A phenylalanine on a helix of fucose mutarotase, from Protostomia, sits in the middle of the site explored here. Both helices of a 66-residue minibinder lie against its ring. The structures are computed, and the effect of each mutation is read from those predictions rather than measured.

Target: MPLKLIPNVLSPNLLHVLASMGHGDELVLADANFPTASVCKSGPIEVRADGIDIPTLMDAILQLLPLDTYVDRPIALMDLVPSDKQRGLQTPVWEKYMTIARKHEGKTIDVQLVERFAFYERAKKAFAVVHTGETALYGNIILKKGVVA

Starting binder: QYFYLDADDLALAQEAQDYLARLDRERRQGPRGMSGRDARRFLRDRRRARRAARRFLRSLGVDIDD

Structure prediction before any mutation:
């Protein structure tokens, strides 16, 4: 159902979620390995976006969703477990996220690195979780909604 | 430990328990042979990860033995 000025990648269900979120509500964009169904049983709205990568979806979302400017770090990422840090696992997709955020906000946006299980706990309290087709390891990202000026 | 968890919380709790077991195994295997700074980081990172996983289990109502 394409609309003028609205990116076609944003499904009607996702548009409904974005329109329903209030200031300070959080949206999780989950990579393909995230336990979305288990997390969403506790409260968050589950949205499926299988086959769409997170950079594509995030770029479209941030055309509509403002990031919160009342907190220092409106973006959170799932931090690597110690063994992956030790072996030097790279997360190049994180650079894509920061480039996209900077594009839409007009400035560099600070991020919070959140331990895996702390991330699960936070995601269980989010407004919604969007399960994507992102195959990058550690691709999960949380966006905190701000205000439209 | 899992007596009153629903199936989805049970899956997450099992993941956290498996992770704690992995952290314990990794601590026993290293930091042997590391520099002092690398050894301290190795232990600190795993201690932090253990705390977070245990907090998560408590948030699900799982009784955790010390």
């Amino acid at each position: 159902m394409p609309l003028k000025l609205i990116p076609n990648v944003l499904s009607p269900n996702l548009l409904h979620v974005l329109a329903s979120m209030g200031h300070g509500d959080e949206l999780v964009l989950a990579d393909a390995n995230f336990p979305t169904a288990s997390v969403c049983k506790s409260g968050p709205i589950e949205v499926r976006a299988d086959g769409i990568d997170i950079p594509t979806l995030m770029d479209a979302i941030l055309q509509l969703l403002p990031l919160d400017t009342y907190v220092d770090r409106p973006i959170a990422l799932m931090d690597l477990v110690p063994s992956d840090k030790q072996r030097g696992l790279q997360t190049p997709v994180w650079e894509k996220y920061m480039t996209i955020a900077r594009k839409h906000e007009g400035k560099t946006i600070d991020v919070q690195l959140v331990e895996r299980f702390a991330f699960y706990e936070r995601a269980k309290k989010a407004f919604a979780v969007v399960h994507t087709g992102e195959t990058a390891l550690y691709g999960n990202i949380i966006l905190k909604k701000g205000v439209v000026a | 430990q899992y007596f009153y968890l629903d199936a989805d919380d049970l899956a997450l709790a099992q993941e956290a328990q498996d992770y704690l077991a992995r952290l314990d195994r990794e601590r026993r295997q290293g930091p042997r042979g590391m520099s002092g700074r690398d050894a301290r980081r190795f232990l600190r990172d795993r201690r932090r990860a253990r705390r977070a996983a245990r907090r998560f289990l408590r948030s699900l109502g799982v009784d955790i033995d010390d």

The target's Phe117 and Tyr120 form an aromatic patch, flanked by Ser38 and Lys41 on one side and the stretch from Asp79 to Gln86 on the other. Each mutant is built on the working design, the best binder so far. Mutated residues always belong to the binder, and the partners they touch to the target.

## Mutant 1

Asp45Ile, Arg48Leu and Ala53Arg alter the second helix, where Asp45 rests on Pro82, Arg48 grazes Glu115 and Ala53 meets Phe117. Here the mutations sharply lower predicted binding. No reliable complex emerges, possibly because arginine cannot fit where alanine met the ring.

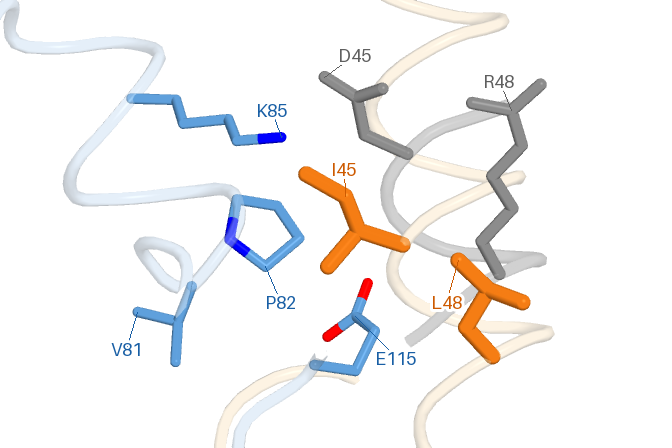
Asp45Ile and Arg48Leu overlaid on the earlier pose, with old side chains gray, new ones orange, and target Val81, Pro82, Lys85 and Glu115 blue. Dashes in these pictures mark polar contacts in a single prediction; a bond that most other predictions lack is treated as absent in the text.

## Mutant 2

Ala11Glu changes a residue with no steady partner, Ala49Ile one touching Pro82, and Phe56Met a ring lying across Phe117, Tyr120 and Glu121. Checked in silico, this looks like a major downgrade. Glu11 and Ile49 add contacts and Met56 keeps the same partners, but binder Asp9 loses its salt bridge to Lys124. Flexible methionine may cover the aromatic patch less well.

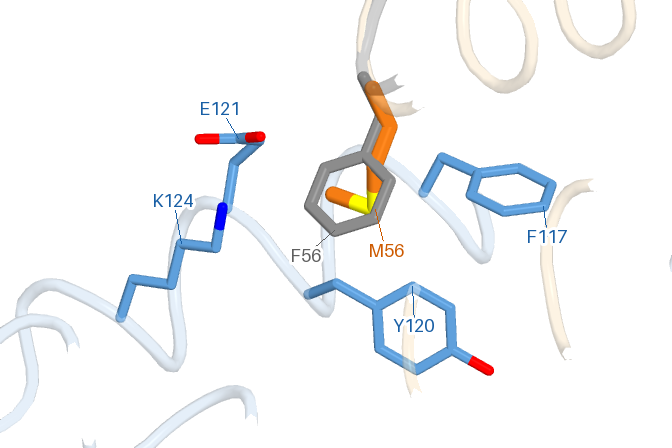
Phe56Met beside target Phe117, Tyr120 and Glu121, with the old binder overlaid on the new pose.

## Mutant 3

Asp8Ser and Leu12Ala shorten two first-helix residues: Asp8 hydrogen-bonds to Ser38, and Leu12 nestles among Pro35, Ser38 and Tyr120. Introduced into the working design, they produce a predicted loss in binding. Ser8 hydrogen-bonds to Lys41, while Ala12 hardly reaches the target, suggesting that leucine's bulk is useful.

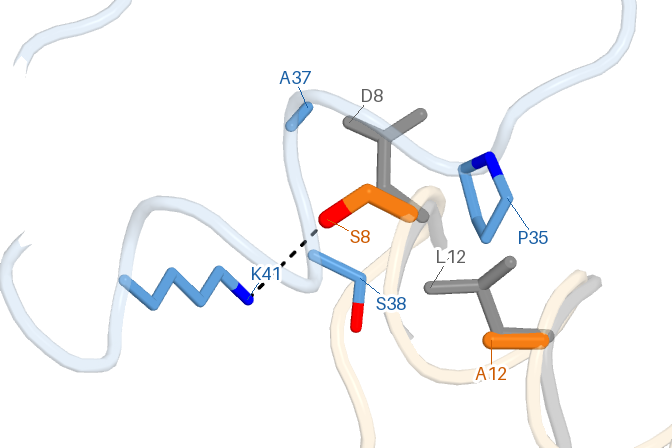
Asp8Ser and Leu12Ala near target Pro35, Ser38 and Lys41, in the new pose.

## Mutant 4

Met34His changes a loop residue brushing Gln86, Arg46Met replaces a hydrogen-bond donor to that glutamine, and Phe56Tyr adds a hydroxyl at the aromatic patch. Here modelled binding falls steeply. With no dependable pose, the cause stays open, though burying a hydroxyl can be costly.

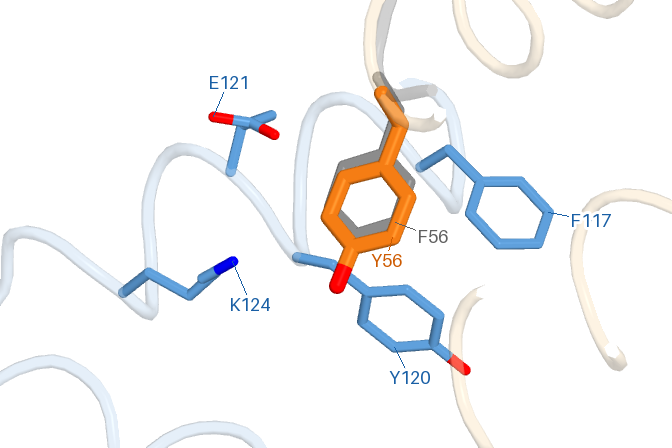
Phe56Tyr beside target Phe117, Tyr120, Glu121 and Lys124.

## Mutant 5

Glu15Gln neutralizes a residue that touches Phe117 and hydrogen-bonds to Tyr120, while Ala49Glu puts a charge beside Pro82. In silico, the pair looks like a severe downgrade, with no convincing placement. Glu49 may be repelled by the target's nearby Asp79 and Glu115.

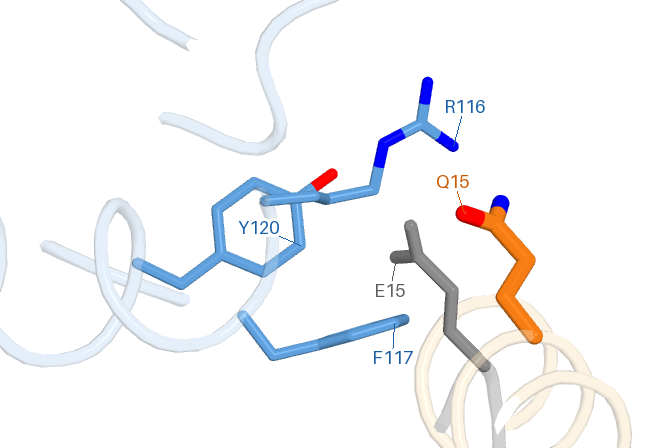
Glu15Gln near target Arg116, Phe117 and Tyr120.

## Mutant 6

Asp8Leu, Tyr19Trp and Leu23Phe enlarge first-helix residues touching Ser38, Phe117 and Pro82, respectively. Added to the working design, they produce a large predicted loss. Trp19 reaches Arg116, but Phe23 loses steady contact and the salt bridge to target Lys124 disappears. The bigger side chains may shift how the helix sits.

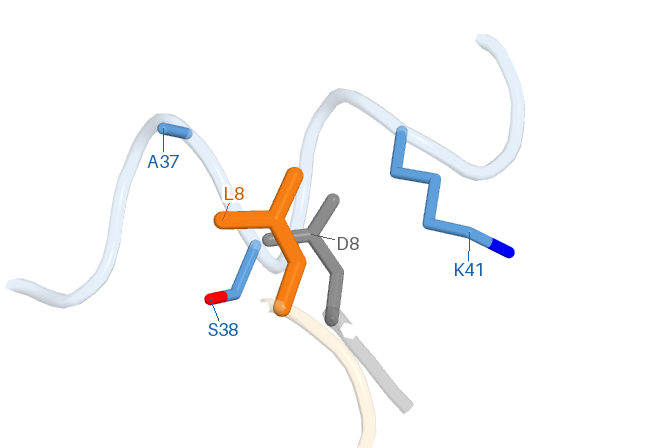
Asp8Leu beside target Ala37, Ser38 and Lys41.

## Mutant 7

Arg46Phe and Ala49His change two second-helix residues resting on Pro82, with Arg46 also hydrogen-bonding to Gln86. Here the pair raises predicted binding, and both mutations join the working design.

Phe46 only skims Pro82. His49, however, fits against Asp79, Pro82 and Glu115 and hydrogen-bonds to Asp79 and the Leu80 backbone. Binder Glu26 and Gly30 also gain hydrogen bonds to Ser83 and Gln86. Histidine's polar ring plausibly suits this acidic corner, though neither mutation is tested alone.

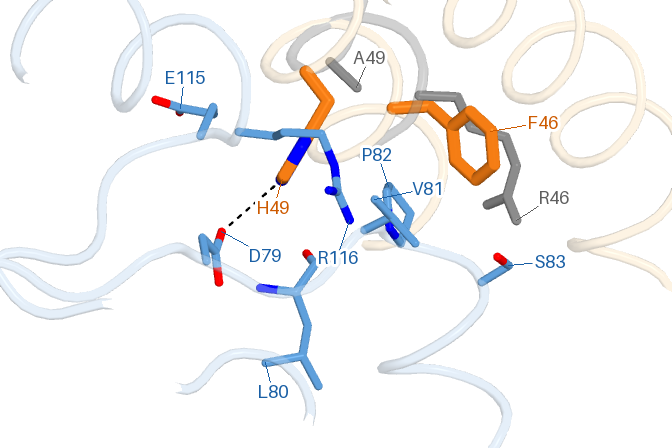
Ala49His and Arg46Phe near target Asp79, Leu80, Pro82 and Glu115.

## Mutant 8

Asp8Ile removes a carboxylate that now engages both Ser38 and Lys41, and Phe42His changes a ring on Pro82. Checked computationally, this looks like a big step down. Both new residues still touch those partners, but isoleucine cannot keep aspartate's hydrogen bond or salt bridge, a likely cost.

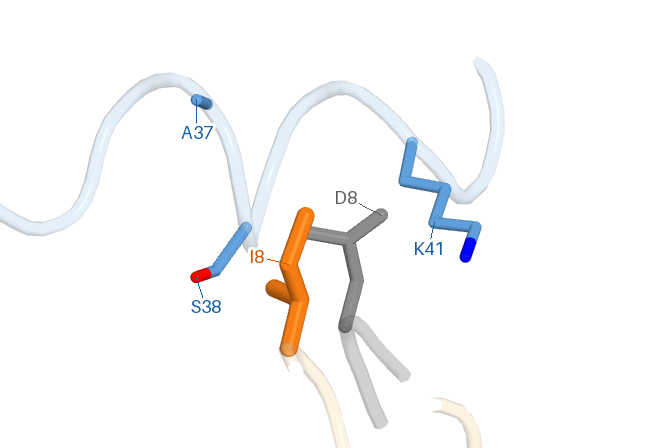
Asp8Ile beside target Ala37, Ser38 and Lys41.

## Mutant 9

Asp45Tyr and Arg48Gly replace residues now salt-bridged to Lys85 and Glu115, alongside Phe56Tyr at the aromatic patch. In the working design, they produce a heavy loss in computed binding. The pose becomes uncertain, perhaps because two charge pairs vanish and glycine loosens the helix.

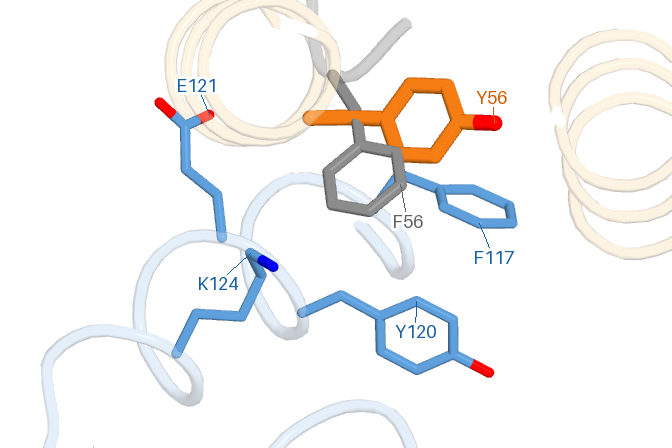
Phe56Tyr overlaid on the earlier pose, near target Phe117, Tyr120 and Lys124.

## Mutant 10

Ala16Val and Tyr19Phe alter two first-helix contacts with Phe117, and Phe42Tyr alters one with Pro82. Here these modest changes greatly lower expected binding. No trustworthy pose remains to explain why, but valine may crowd Phe117, and its branching suits helices poorly.

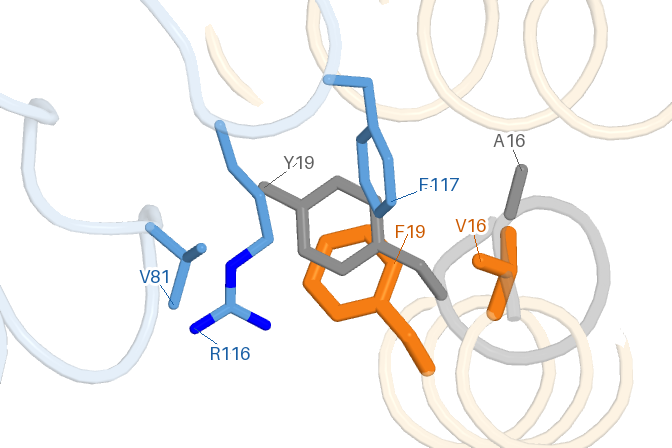
Tyr19Phe and Ala16Val near target Val81, Arg116 and Phe117.

## Mutant 11

Leu23Trp and Ser59Tyr enlarge residues that graze Pro82 and Glu121, while Phe56Asn replaces the ring on the aromatic patch. In silico, this looks far worse, and the binder finds no clear position. Small, polar asparagine probably leaves the patch poorly covered.

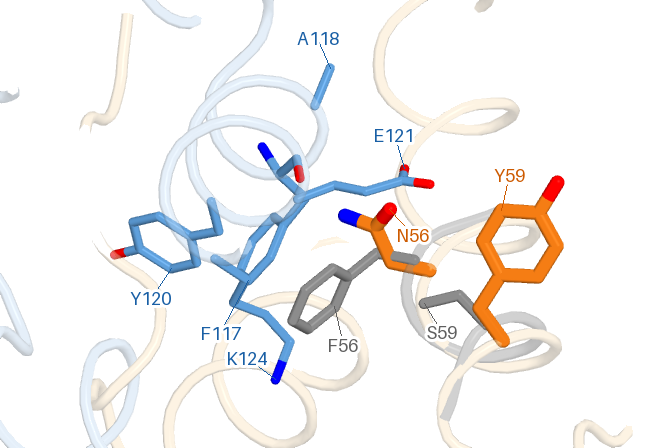
Phe56Asn and Ser59Tyr overlaid on the earlier pose, near target Phe117, Tyr120 and Glu121.

## Mutant 12

Tyr19Glu replaces a ring spanning Val81, Arg116 and Phe117, and Arg22Gln changes a residue lightly touching Val81, Ser83 and Asp84. Introduced together, they produce a drop in predicted binding. Glu19 keeps only Phe117 and Gln22 has no steady partner, so lost packing is a plausible cause.

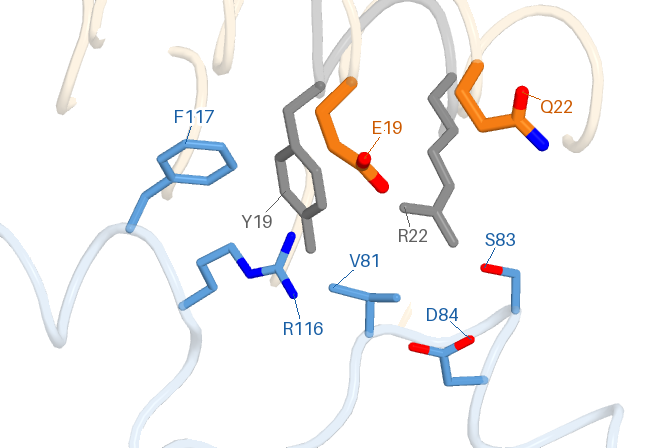
Tyr19Glu and Arg22Gln near target Val81, Ser83, Arg116 and Phe117.

## Mutant 13

Glu26Arg reverses the charge of a residue hydrogen-bonded to Ser83, and Leu60Ala trims one just reaching Lys124. Here modelled binding drops sharply. Arg26 bonds to Gln86 instead, while binder Phe42 and Asp45 come off Pro82, suggesting that this end of the interface loosens.

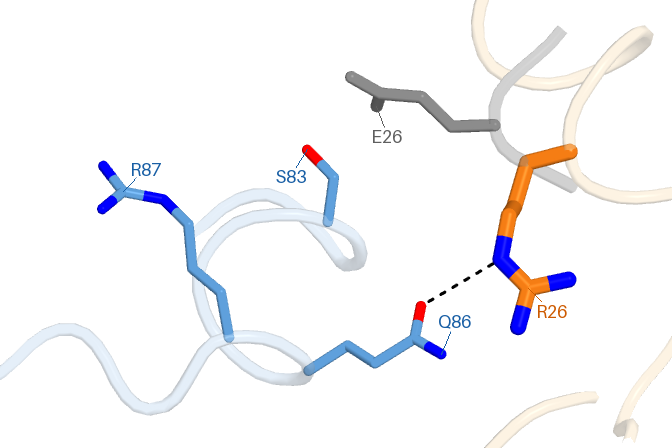
Glu26Arg near target Ser83, Gln86 and Arg87.

## Mutant 14

Arg22Ile changes a glancing contact near Val81, and Ala53Trp swaps the methyl group against Phe117 for a double ring. Checked in silico, the pair looks like a large downgrade. There is no reliable pose, and tryptophan probably lacks room.

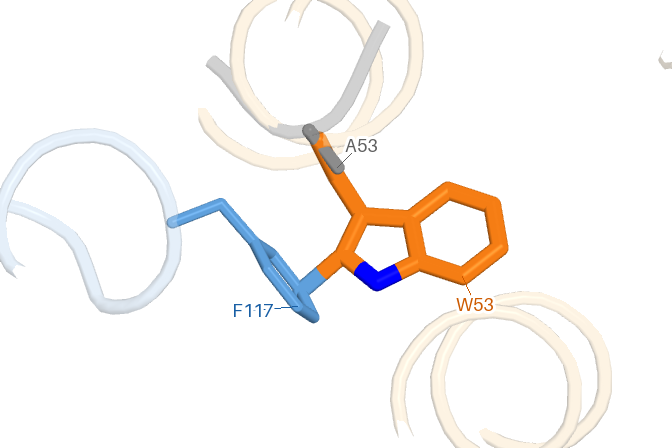
Ala53Trp beside target Phe117.

## Mutant 15

Ala53Phe and Phe56Trp enlarge two residues a helical turn apart, both touching Phe117. Placed in the working design, they produce a steep predicted loss, without a settled complex. The extra aromatic bulk may hold the helix away from the target.

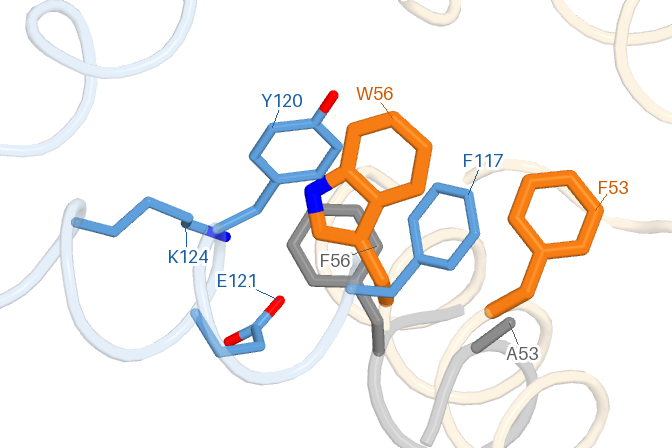
Phe56Trp and Ala53Phe near target Phe117, Tyr120 and Glu121.

## Mutant 16

Glu15Phe replaces the hydrogen-bond partner of Tyr120, Arg22Ile a faint contact with Val81, and Phe42Arg the ring on Pro82. Here the trio strongly lowers computed binding and leaves the pose unresolved. Phenylalanine's inability to accept the tyrosine's hydrogen bond may contribute.

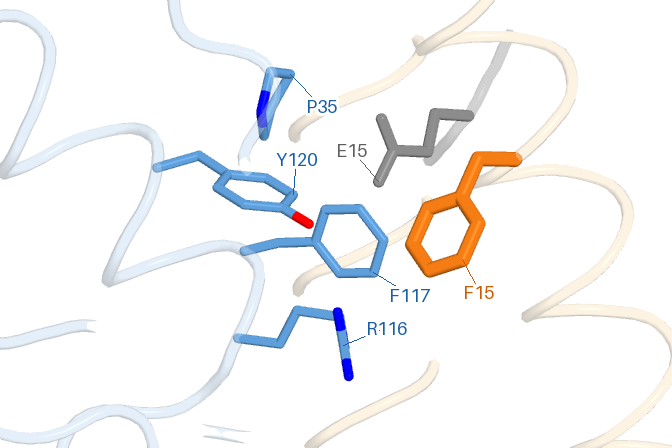
Glu15Phe near target Pro35, Arg116, Phe117 and Tyr120.

## Mutant 17

Asp9Lys reverses the charge paired with Lys124, and Glu15Phe again replaces the carboxylate at Tyr120. Computationally, this looks like a major downgrade, with no credible placement. Repulsion between the lysines may compound the missing hydrogen bond.

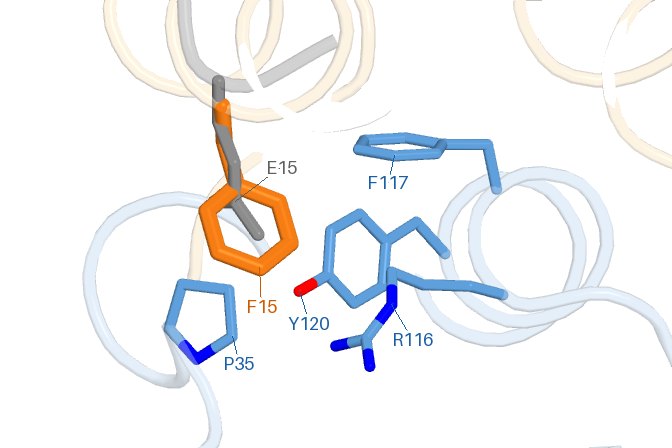
Glu15Phe overlaid on the earlier pose, near target Pro35, Phe117 and Tyr120.

## Mutant 18

Glu26Asp shortens the side chain bonded to Ser83, Gly30Ile adds one where the backbone bonds to Gln86, and Phe42Trp widens the ring on Pro82. Introduced into the working design, they produce a predicted gain in binding, and all three are kept.

Asp26 preserves the hydrogen bond, Trp42 stays on Pro82, and Ile30 trades the backbone bond for packing against Ser83 and Gln86. Fuller coverage of this edge may explain the gain, which belongs to the group as a whole.

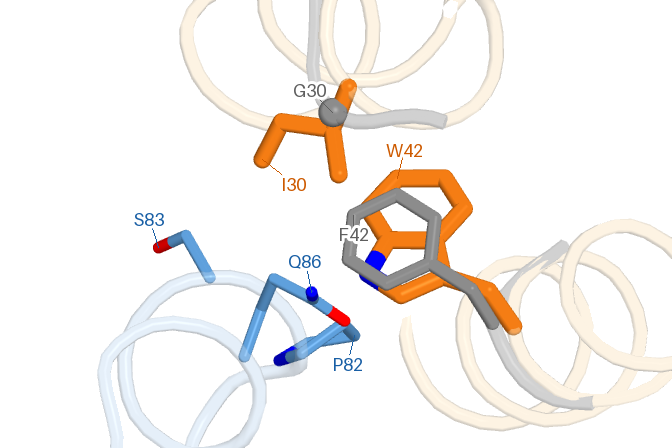
Phe42Trp and Gly30Ile near target Pro82, Ser83 and Gln86.

## Mutant 19

Arg22Met changes a residue brushing Val81, and His49Ala removes the ring bonded to Asp79 and Leu80. Here predicted binding falls a long way. Met22 settles on Val81, but Ala49 reaches only Pro82, and binder Ile30 and Trp42 lose their packing. This supports the idea that His49 anchors the region.

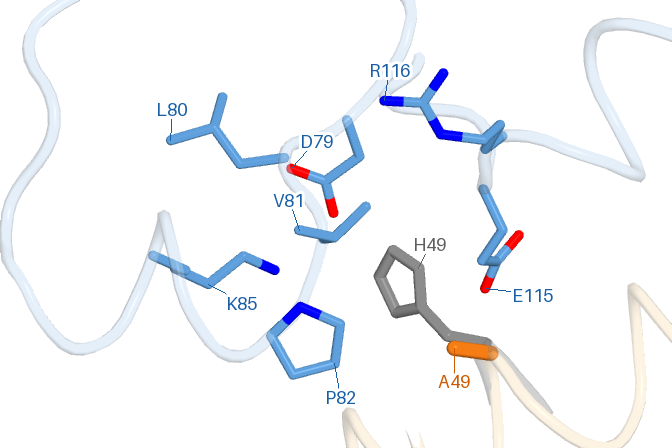
His49Ala near target Asp79, Leu80, Pro82 and Glu115.

## What this target wants

The best design overall is mutant 18, which carries Glu26Asp, Gly30Ile, Phe42Trp, Arg46Phe and Ala49His. It has a confidently modelled interface and is predicted to bind better than the starting binder.

Final binder: QYFYLDADDLALAQEAQDYLARLDRDRRQIPRGMSGRDARRWLRDFRRHRRAARRFLRSLGVDIDD

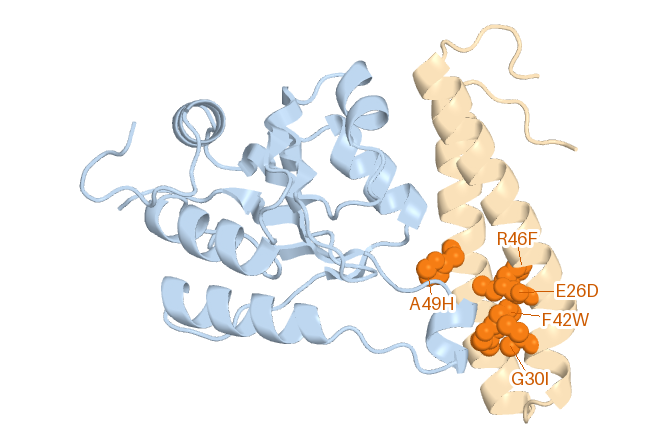
The final complex, with the target pale blue, the binder pale orange, and side chains that differ from the start as orange spheres.

Because the mutations always come in groups, preferences at single positions are inferences. Around the target's Phe117 and Tyr120, the predictions favor a close fit from the binder: aromatic Tyr19 and Phe56, hydrophobic Leu12, small Ala16 and Ala53, and Glu15 to accept a hydrogen bond.

On the flanks, they favor acidic binder residues at 8 and 9, facing target Lys41 and Lys124, and histidine at 49, bonding to target Asp79 and Leu80. Along the target's Pro82 to Gln86, the preferred binder combination is an acid at 26, isoleucine at 30 and tryptophan at 42.

The same predictions argue against enlarging the alanines that face Phe117, replacing Phe56 even with another aromatic, or giving up paired charges and hydrogen bonds simply to add hydrophobic bulk.